This minibinder covers a patch of TssL, a type VI secretion system protein (long form) from Rhizobium ruizarguesonis, where a helix displays a tryptophan, a histidine and a glutamate amid several loops. None of these binders has been made or tested, and every structure and binding effect is a prediction.

The target sequence, possibly a single domain of the protein: PPPPQQVKTPSRPDNLLAFLQPEVEKKLVTLSDSNGRLLVRISNSGLFATGSAEVSQKFHDLLQRIGGALAAENFRAVVVGYTDNVPIRTVQFPSNWHLSEARAKAVGEILSSFTGPGAILTEGRADTDPITANDTPEGREMNRRTEILVLTDPSERLNDAGLTTPRQAEMPDEPTVPAAGGGSR

The starting binder, three helices in 63 residues: SITEEQRKGLLKSIKFLRKMGATPEDEREYIRISKAFIRGEISEEEFIKRADKIYKRVFKRNQ

Backbone model:
Amino acid sequence: PPPPQQVKTPSRPDNLLAFLQPEVEKKLVTLSDSNGRLLVRISNSGLFATGSAEVSQKFHDLLQRIGGALAAENFRAVVVGYTDNVPIRTVQFPSNWHLSEARAKAVGEILSSFTGPGAILTEGRADTDPITANDTPEGREMNRRTEILVLTDPSERLNDAGLTTPRQAEMPDEPTVPAAGGGSR
Amino acid sequence: SITEEQRKGLLKSIKFLRKMGATPEDEREYIRISKAFIRGEISEEEFIKRADKIYKRVFKRNQ
């Protein structure tokens, strides 16, 4: 028999990049690799209906494939939801912060069903960090996106500063600090 | 008094702020502007602007 050959193992980020090329060709995602991180960017216009945080069926299979790949490589990821700068306020989503967090959570739940808890952090970041100007409809559509930041360096920390233990949340029955104009009642 | 829908929205926002790491003072400020909006003392546009300032302040402090 021939002697064993050393099989060149592709780098771990290259595996995910190669894996997602069909989706890049279909313009479903964009990919970039920067500073030991792989960024997968998905436009919200295909991923969610307007004002919704339910992931469209078209993208369920993609997200499941990404989750499986993350699990296979033992990667951690941060899912970040972004909006454009047009504010919303609905009963379900009182702000773009709520909407973007719910969207990130919906994507993250699909990924974490493969990776298990603890590997996926989700954040809503509203209209922070726009990738282009918000002054045209095209720019706003580019900013309405979900990003999956894959952390390939195990020494890099997930930022969990916004995930503190909840304190009691109670409905106020009157102002507890001076209202506009100063008085307390 | 506030409607049930307004109460539920306020509770969602307070829970969200708390998860972001808001202090009790951040929460009280949010409640104050929410009540001012409900009473008609500030416009919806002004409420949204002030609320977003609170969210961004909490976000930056806890990065």

All mutations are in the binder, and every residue mentioned with a number above 63 belongs to the target. Each mutant is built on and compared with the baseline, the best design so far.

Problem: What is the predicted verdict on E44A with F59R: tighter, looser or the same binding?

Solution: Much looser. In the binder's third helix, Glu44 forms a salt bridge with the target's Arg89, while Phe59 rests against Trp97 and Arg125. Alanine cannot keep the bridge, and the new arginine would bring positive charge toward Arg125. Either could hurt, but the mutant has no reliable docked model, and the effects cannot be separated.

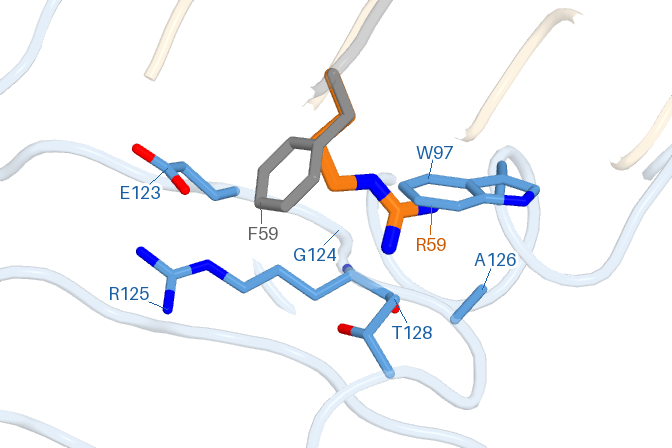
F59R laid onto the baseline pose near Trp97 and Arg125, with the old side chain gray, the new one orange and target residues blue. Each close-up shows one of several predicted models, with close polar atoms joined by dashes; the text counts only contacts that most of the models share.

Problem: Would an F59L mutant be expected to lose grip on the target?

Solution: Yes, a great deal, and no convincing pose emerges. Leucine keeps the position hydrophobic, so that alone seems insufficient. The broad, flat ring of Phe59 probably fits against Trp97 and Arg125 in a way a smaller, branched side chain cannot.

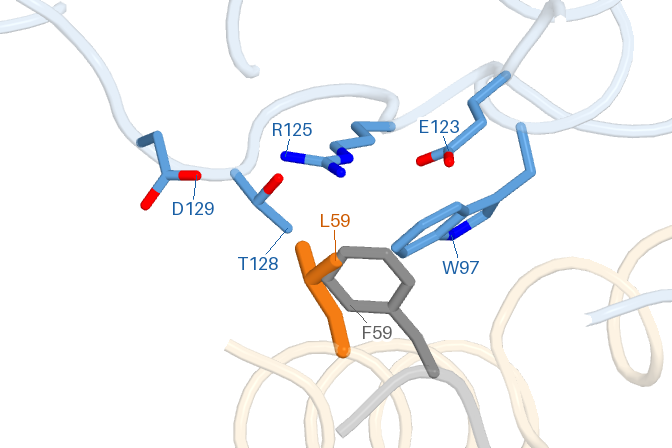
F59L with the target's Trp97, Arg125 and Thr128.

Problem: Does S13Y make the binder stickier in the model?

Solution: No, far less sticky. Ser13, in the first helix, hydrogen-bonds to the target's His98. Tyrosine also has a hydroxyl, but carries it at the end of a large ring. With the mutant's placement uncertain, crowding is a reasonable guess.

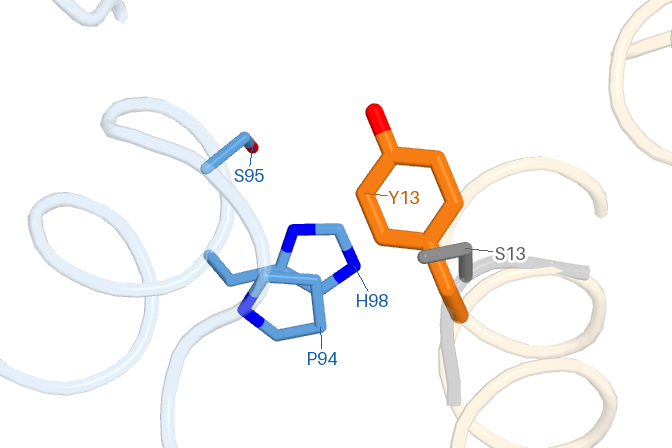
S13Y laid onto the baseline pose beside Pro94, Ser95 and His98.

Problem: Is binding predicted to be tighter, looser or unchanged with F16Y?

Solution: Far looser, with no dependable pose. Phe16, also in the first helix, lies against the target's Trp97 and Glu101. Tyrosine adds only a hydroxyl, which suggests that this spot has little tolerance for extra length or a buried polar group.

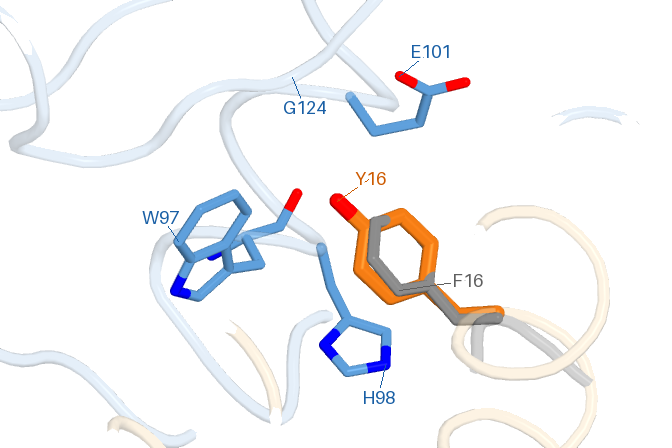
F16Y laid onto the baseline pose near Trp97, His98 and Glu101.

Problem: If S13H were made, should we expect its grip to loosen?

Solution: Yes, sharply. Histidine can form hydrogen bonds, yet the model finds no trustworthy arrangement to replace the one in which Ser13 meets His98. As with tyrosine, a ring may simply be too large here.

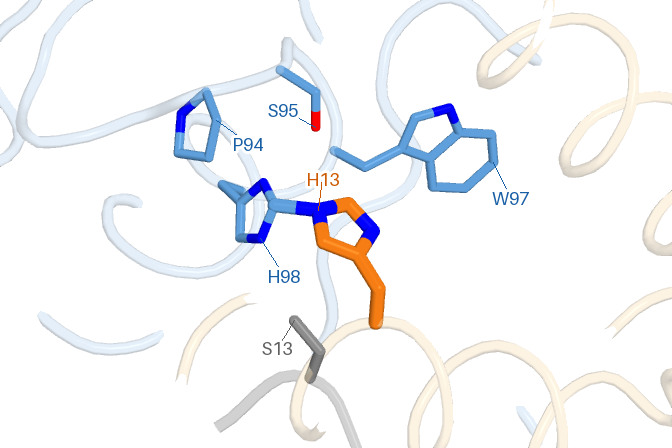
S13H with the target's Pro94, Ser95, Trp97 and His98.

Problem: Is D52L predicted to make the binder stickier?

Solution: No, much less sticky. Asp52, in the third helix, hydrogen-bonds to Trp97 but also sits near the target's negatively charged Asp127. Leucine removes the repulsion along with the hydrogen bond. The mutant does not dock convincingly, so the bond may be worth more than the repulsion costs.

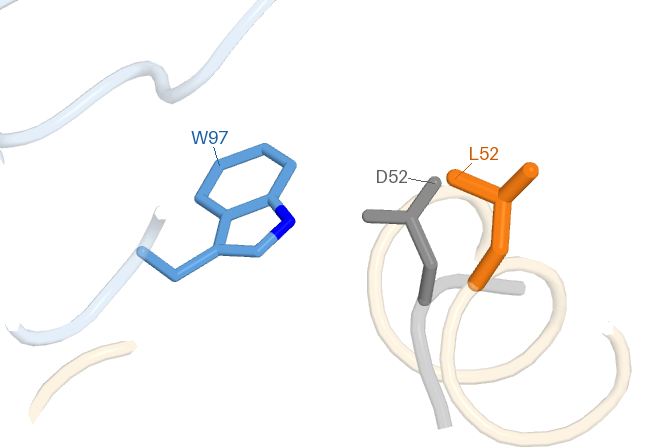
D52L laid onto the baseline pose next to Trp97.

Problem: What is the computed verdict on D52F: tighter, looser or the same?

Solution: Much looser, again without a reliable pose. A phenyl ring could in principle stack on Trp97, but like leucine it cannot replace the aspartate's hydrogen bond. Both results point toward a need for a polar partner here.

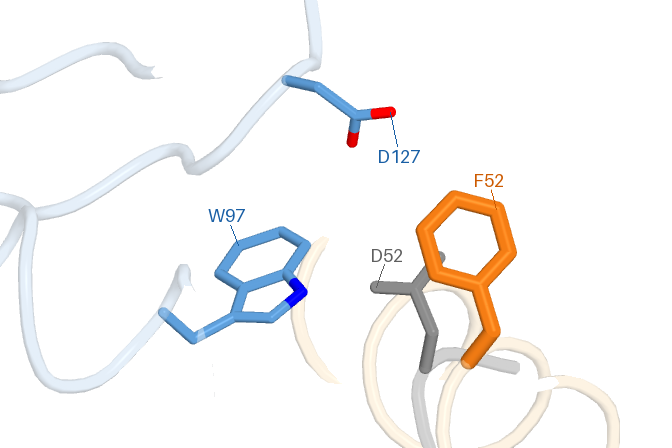
D52F laid onto the baseline pose near Trp97 and Asp127.

Problem: Would E5Y cost the binder grip in the model?

Solution: Yes, though less severely than the earlier mutations. Glu5, near the beginning of the first helix, only grazes the target's Val91. Tyrosine offers more hydrophobic surface, yet the mutant's position becomes uncertain. So faint an original contact does not explain the loss.

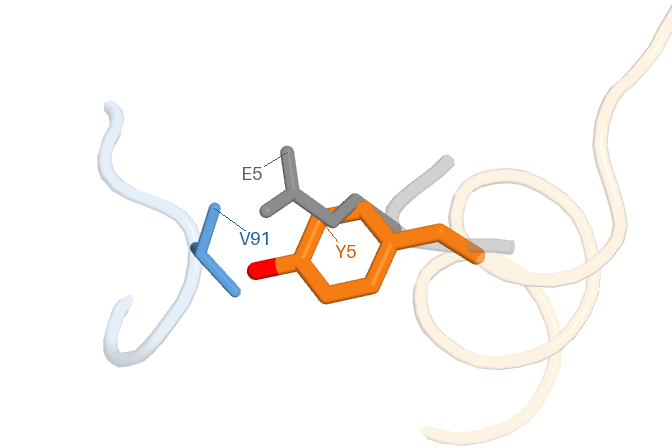
E5Y laid onto the baseline pose beside Val91.

Problem: Should F16V make the binder stickier, according to the prediction?

Solution: No, far less sticky, and no credible pose is found. Valine may be too short to reach Trp97 and Glu101 as Phe16 does. It also branches right next to the backbone, which tends to suit helices poorly.

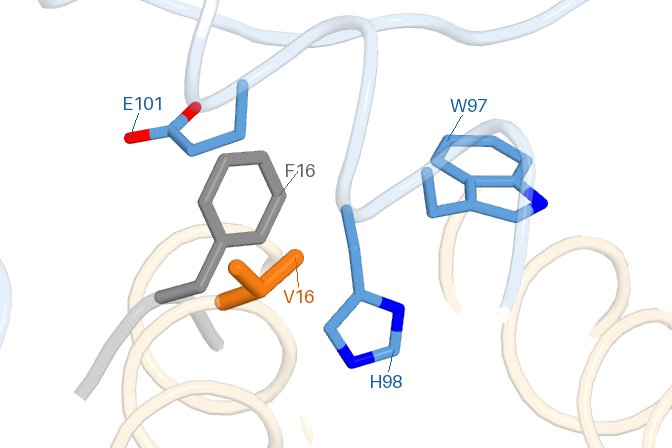
F16V with the target's Trp97, His98 and Glu101.

Problem: Tighter, looser or the same: what is predicted for K12I with K19N?

Solution: Tighter, and this mutant becomes the baseline. Both positions are in the first helix. Lys12 gives up a hydrogen bond to the backbone of Gln92, and Ile12 just brushes His98. Lys19 gives up a salt bridge to Glu101, and Asn19 just brushes Pro166.

The binder also shifts, bringing its Leu11 against Pro175 in the target's proline-rich tail. The new seating may account for the gain, but this pair alone cannot tell us which mutation is responsible.

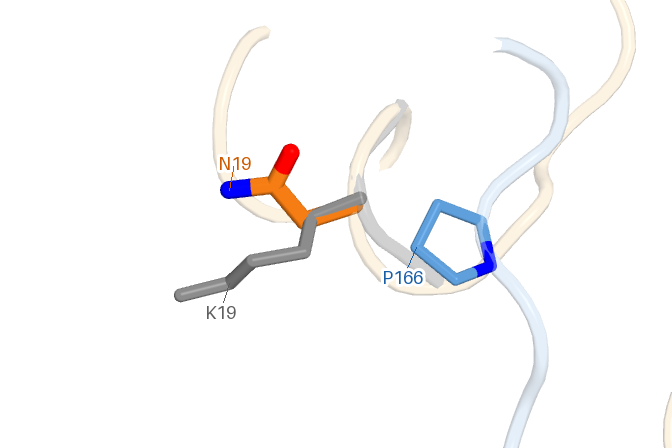
K19N near Pro166, with the old binder laid onto the new pose.

Problem: Would the S13F mutant be expected to lose its hold?

Solution: Yes, by a wide margin, with no settled pose. In the current baseline, Ser13 makes only glancing contact with Pro94 and His98, so a lost hydrogen bond is an unlikely explanation. Tyrosine, histidine and phenylalanine all fare badly, which suggests a shortage of room.

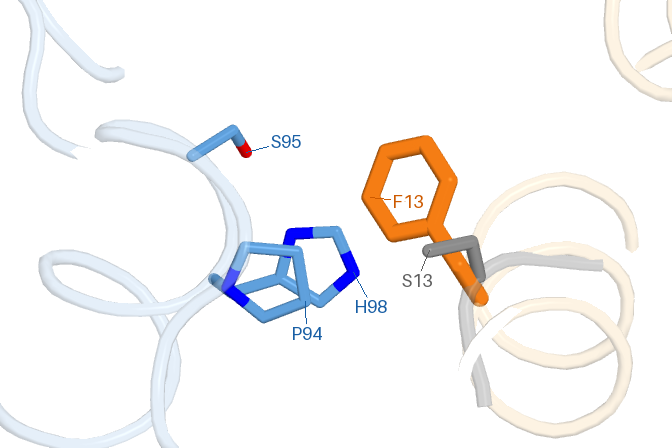
S13F laid onto the baseline pose beside Pro94, Ser95 and His98.

Problem: Do I48W and K56V together make the modelled binder stickier?

Solution: No, much less sticky. In the third helix, Ile48 nestles against Pro87 and Arg89, while Lys56 lies along Trp97 and forms a salt bridge with Asp127. Tryptophan may be too bulky, and valine lacks lysine's reach and charge. The mutant cannot be placed with confidence, and neither mutation can be singled out.

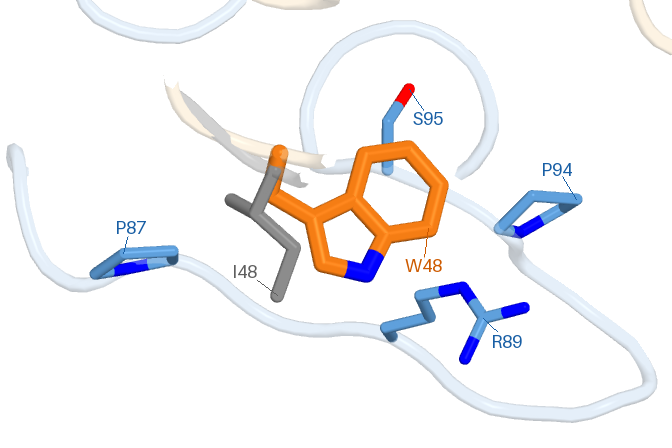
I48W laid onto the baseline pose near Pro87 and Arg89.

Problem: What is the predicted call on K15R: tighter, looser or the same?

Solution: About the same, so the baseline keeps its lysine. Lys15, in the first helix, leans on the target's Pro175, whereas Arg15 makes no lasting contact. The charge is preserved, and that bit of packing appears to matter little.

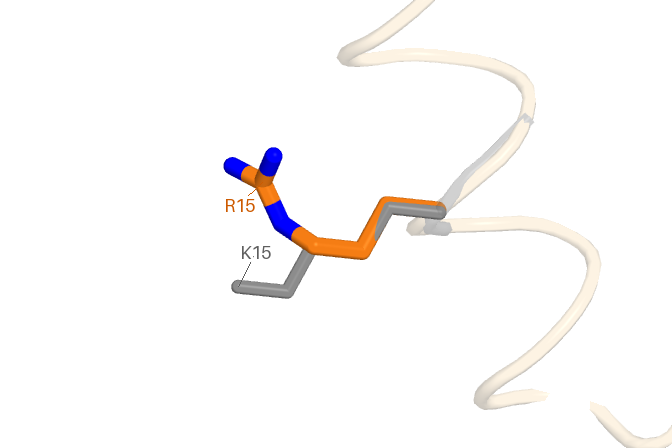
K15R with the old binder laid onto the new pose and no target residue close enough to draw.

Problem: If G21Q were made, is its grip predicted to slip?

Solution: Yes, badly. Gly21 sits in the loop after the first helix and lightly touches the target's Thr164 and Pro166. Glycine permits backbone turns that other residues resist, so glutamine might strain the loop or crowd the target. No reliable pose is available to distinguish these ideas.

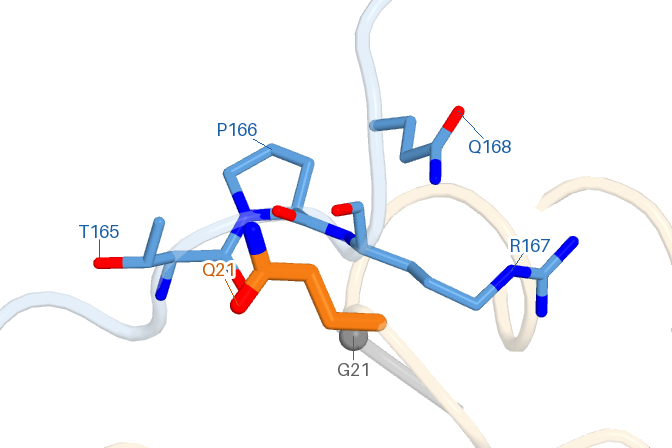
G21Q laid onto the baseline pose near Thr165, Pro166 and Arg167.

Problem: Does R39Q make for a stickier binder in the prediction?

Solution: Yes, stickier, and it joins the baseline. Neither arginine nor glutamine at this second-helix position keeps a persistent contact with the target. The gains appear elsewhere: the binder's Ile2 meets Pro178 and forms a backbone-to-backbone hydrogen bond with Gly181, and its Glu4 rests on Ala180. Removing a positive charge may help the target's tail settle, but no direct contact explains the effect.

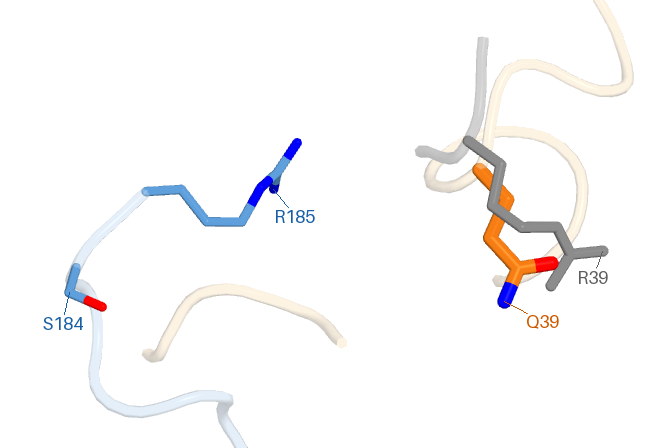
R39Q with the target's Ser184 and Arg185.

Problem: Does F16L give tighter, looser or unchanged binding in the model?

Solution: Tighter, and the leucine is carried forward. It touches Trp97, His98 and Glu101, just as Phe16 does in the baseline. Nearby, the binder's Ile12 now meets Pro94 and its Ser13 hydrogen-bonds to His98, although Glu4 loses contact with Ala180.

Leucine is more compact than phenylalanine or tyrosine but reaches farther than valine, so it may let the helix sit more snugly. The tyrosine and valine mutants were built on the starting design, however, so that comparison is imperfect.

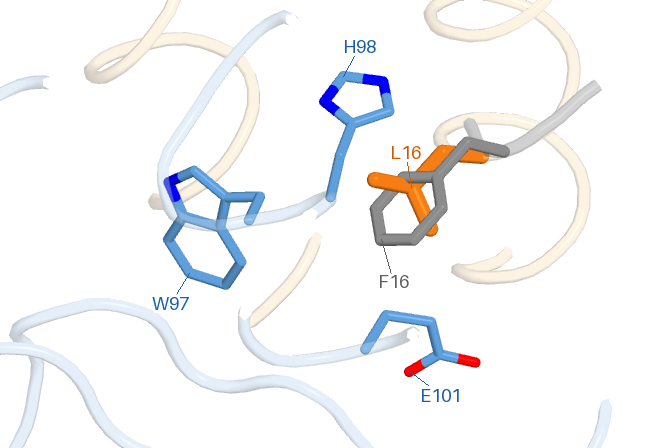
F16L with the target's Trp97, His98 and Glu101.

Problem: Would N19K be expected to weaken the binder's grip?

Solution: No, the predicted grip tightens, giving a new baseline. Asn19 has no consistent partner on the target. The restored lysine lies against Glu101, forms a salt bridge with it and hydrogen-bonds to the backbone of Thr122. Its length and charge seem well matched to this acidic spot, which hints that the earlier double mutant improved despite K19N.

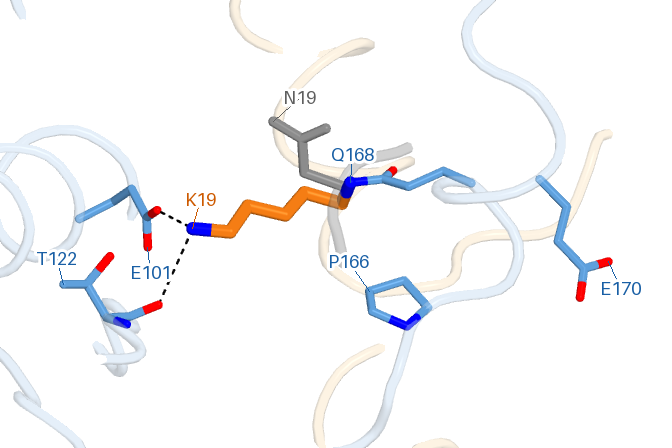
N19K with the target's Glu101, Thr122 and Pro166.

Problem: Is the binder predicted to be stickier with I12K?

Solution: No, less sticky, so the isoleucine stays. Ile12 sits against Pro94 and His98. Lysine keeps the Pro94 contact and hydrogen-bonds to the backbones of Val91 and Gln92, while its own backbone bonds to His98. Meanwhile, the binder's Arg7 loses contact with Val177. The added bonds may not repay the lost packing, since an exposed lysine already bonds well to water.

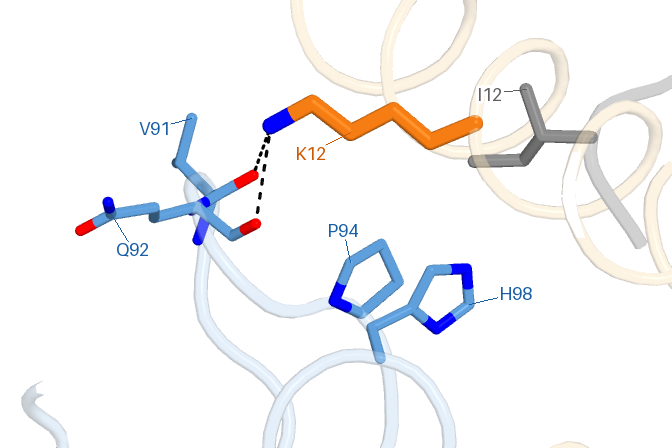
I12K with the target's Val91, Gln92, Pro94 and His98.

The best design overall is therefore the N19K mutant, which differs from the start by K12I, F16L and R39Q. It has a confidently modelled interface and is predicted to bind far better than the starting binder.

Its sequence: SITEEQRKGLLISIKLLRKMGATPEDEREYIRISKAFIQGEISEEEFIKRADKIYKRVFKRNQ

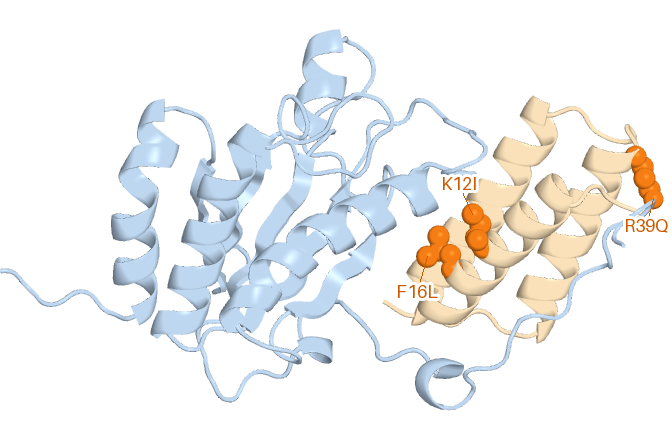
The final complex, with the target pale blue, the binder pale orange and the side chains that differ from the start as orange spheres.

So what does this target want? The predictions favor a binder built around its Trp97, enclosed by Leu16, Met20, Tyr55, Lys56 and Phe59, with Asp52 supplying a hydrogen bond. Position 16 does best with a medium-sized hydrophobic side chain, while 59 prefers its aromatic ring. Beside the target's Pro94 and His98, the models favor hydrophobic isoleucine at 12 and a small serine at 13.

Around that core, they favor complementary charges. The clearest case is Lys19 with the target's Glu101. Glu44 with Arg89 and Lys56 with Asp127 also persist, as does Ile48 against Pro87 and Arg89, though these were only mutated in pairs. The binder's Leu10, Leu11 and Ile14 provide a hydrophobic bed for Pro175 and Val177 in the target's tail, and neutral glutamine is preferred to arginine at 39.

The predictions argue against rings at 13, tyrosine at 5, tyrosine or valine at 16, hydrophobic replacements for Asp52, leucine at 59 and glutamine in place of Gly21. They also caution against trading snug packing for extra hydrogen bonds at 12.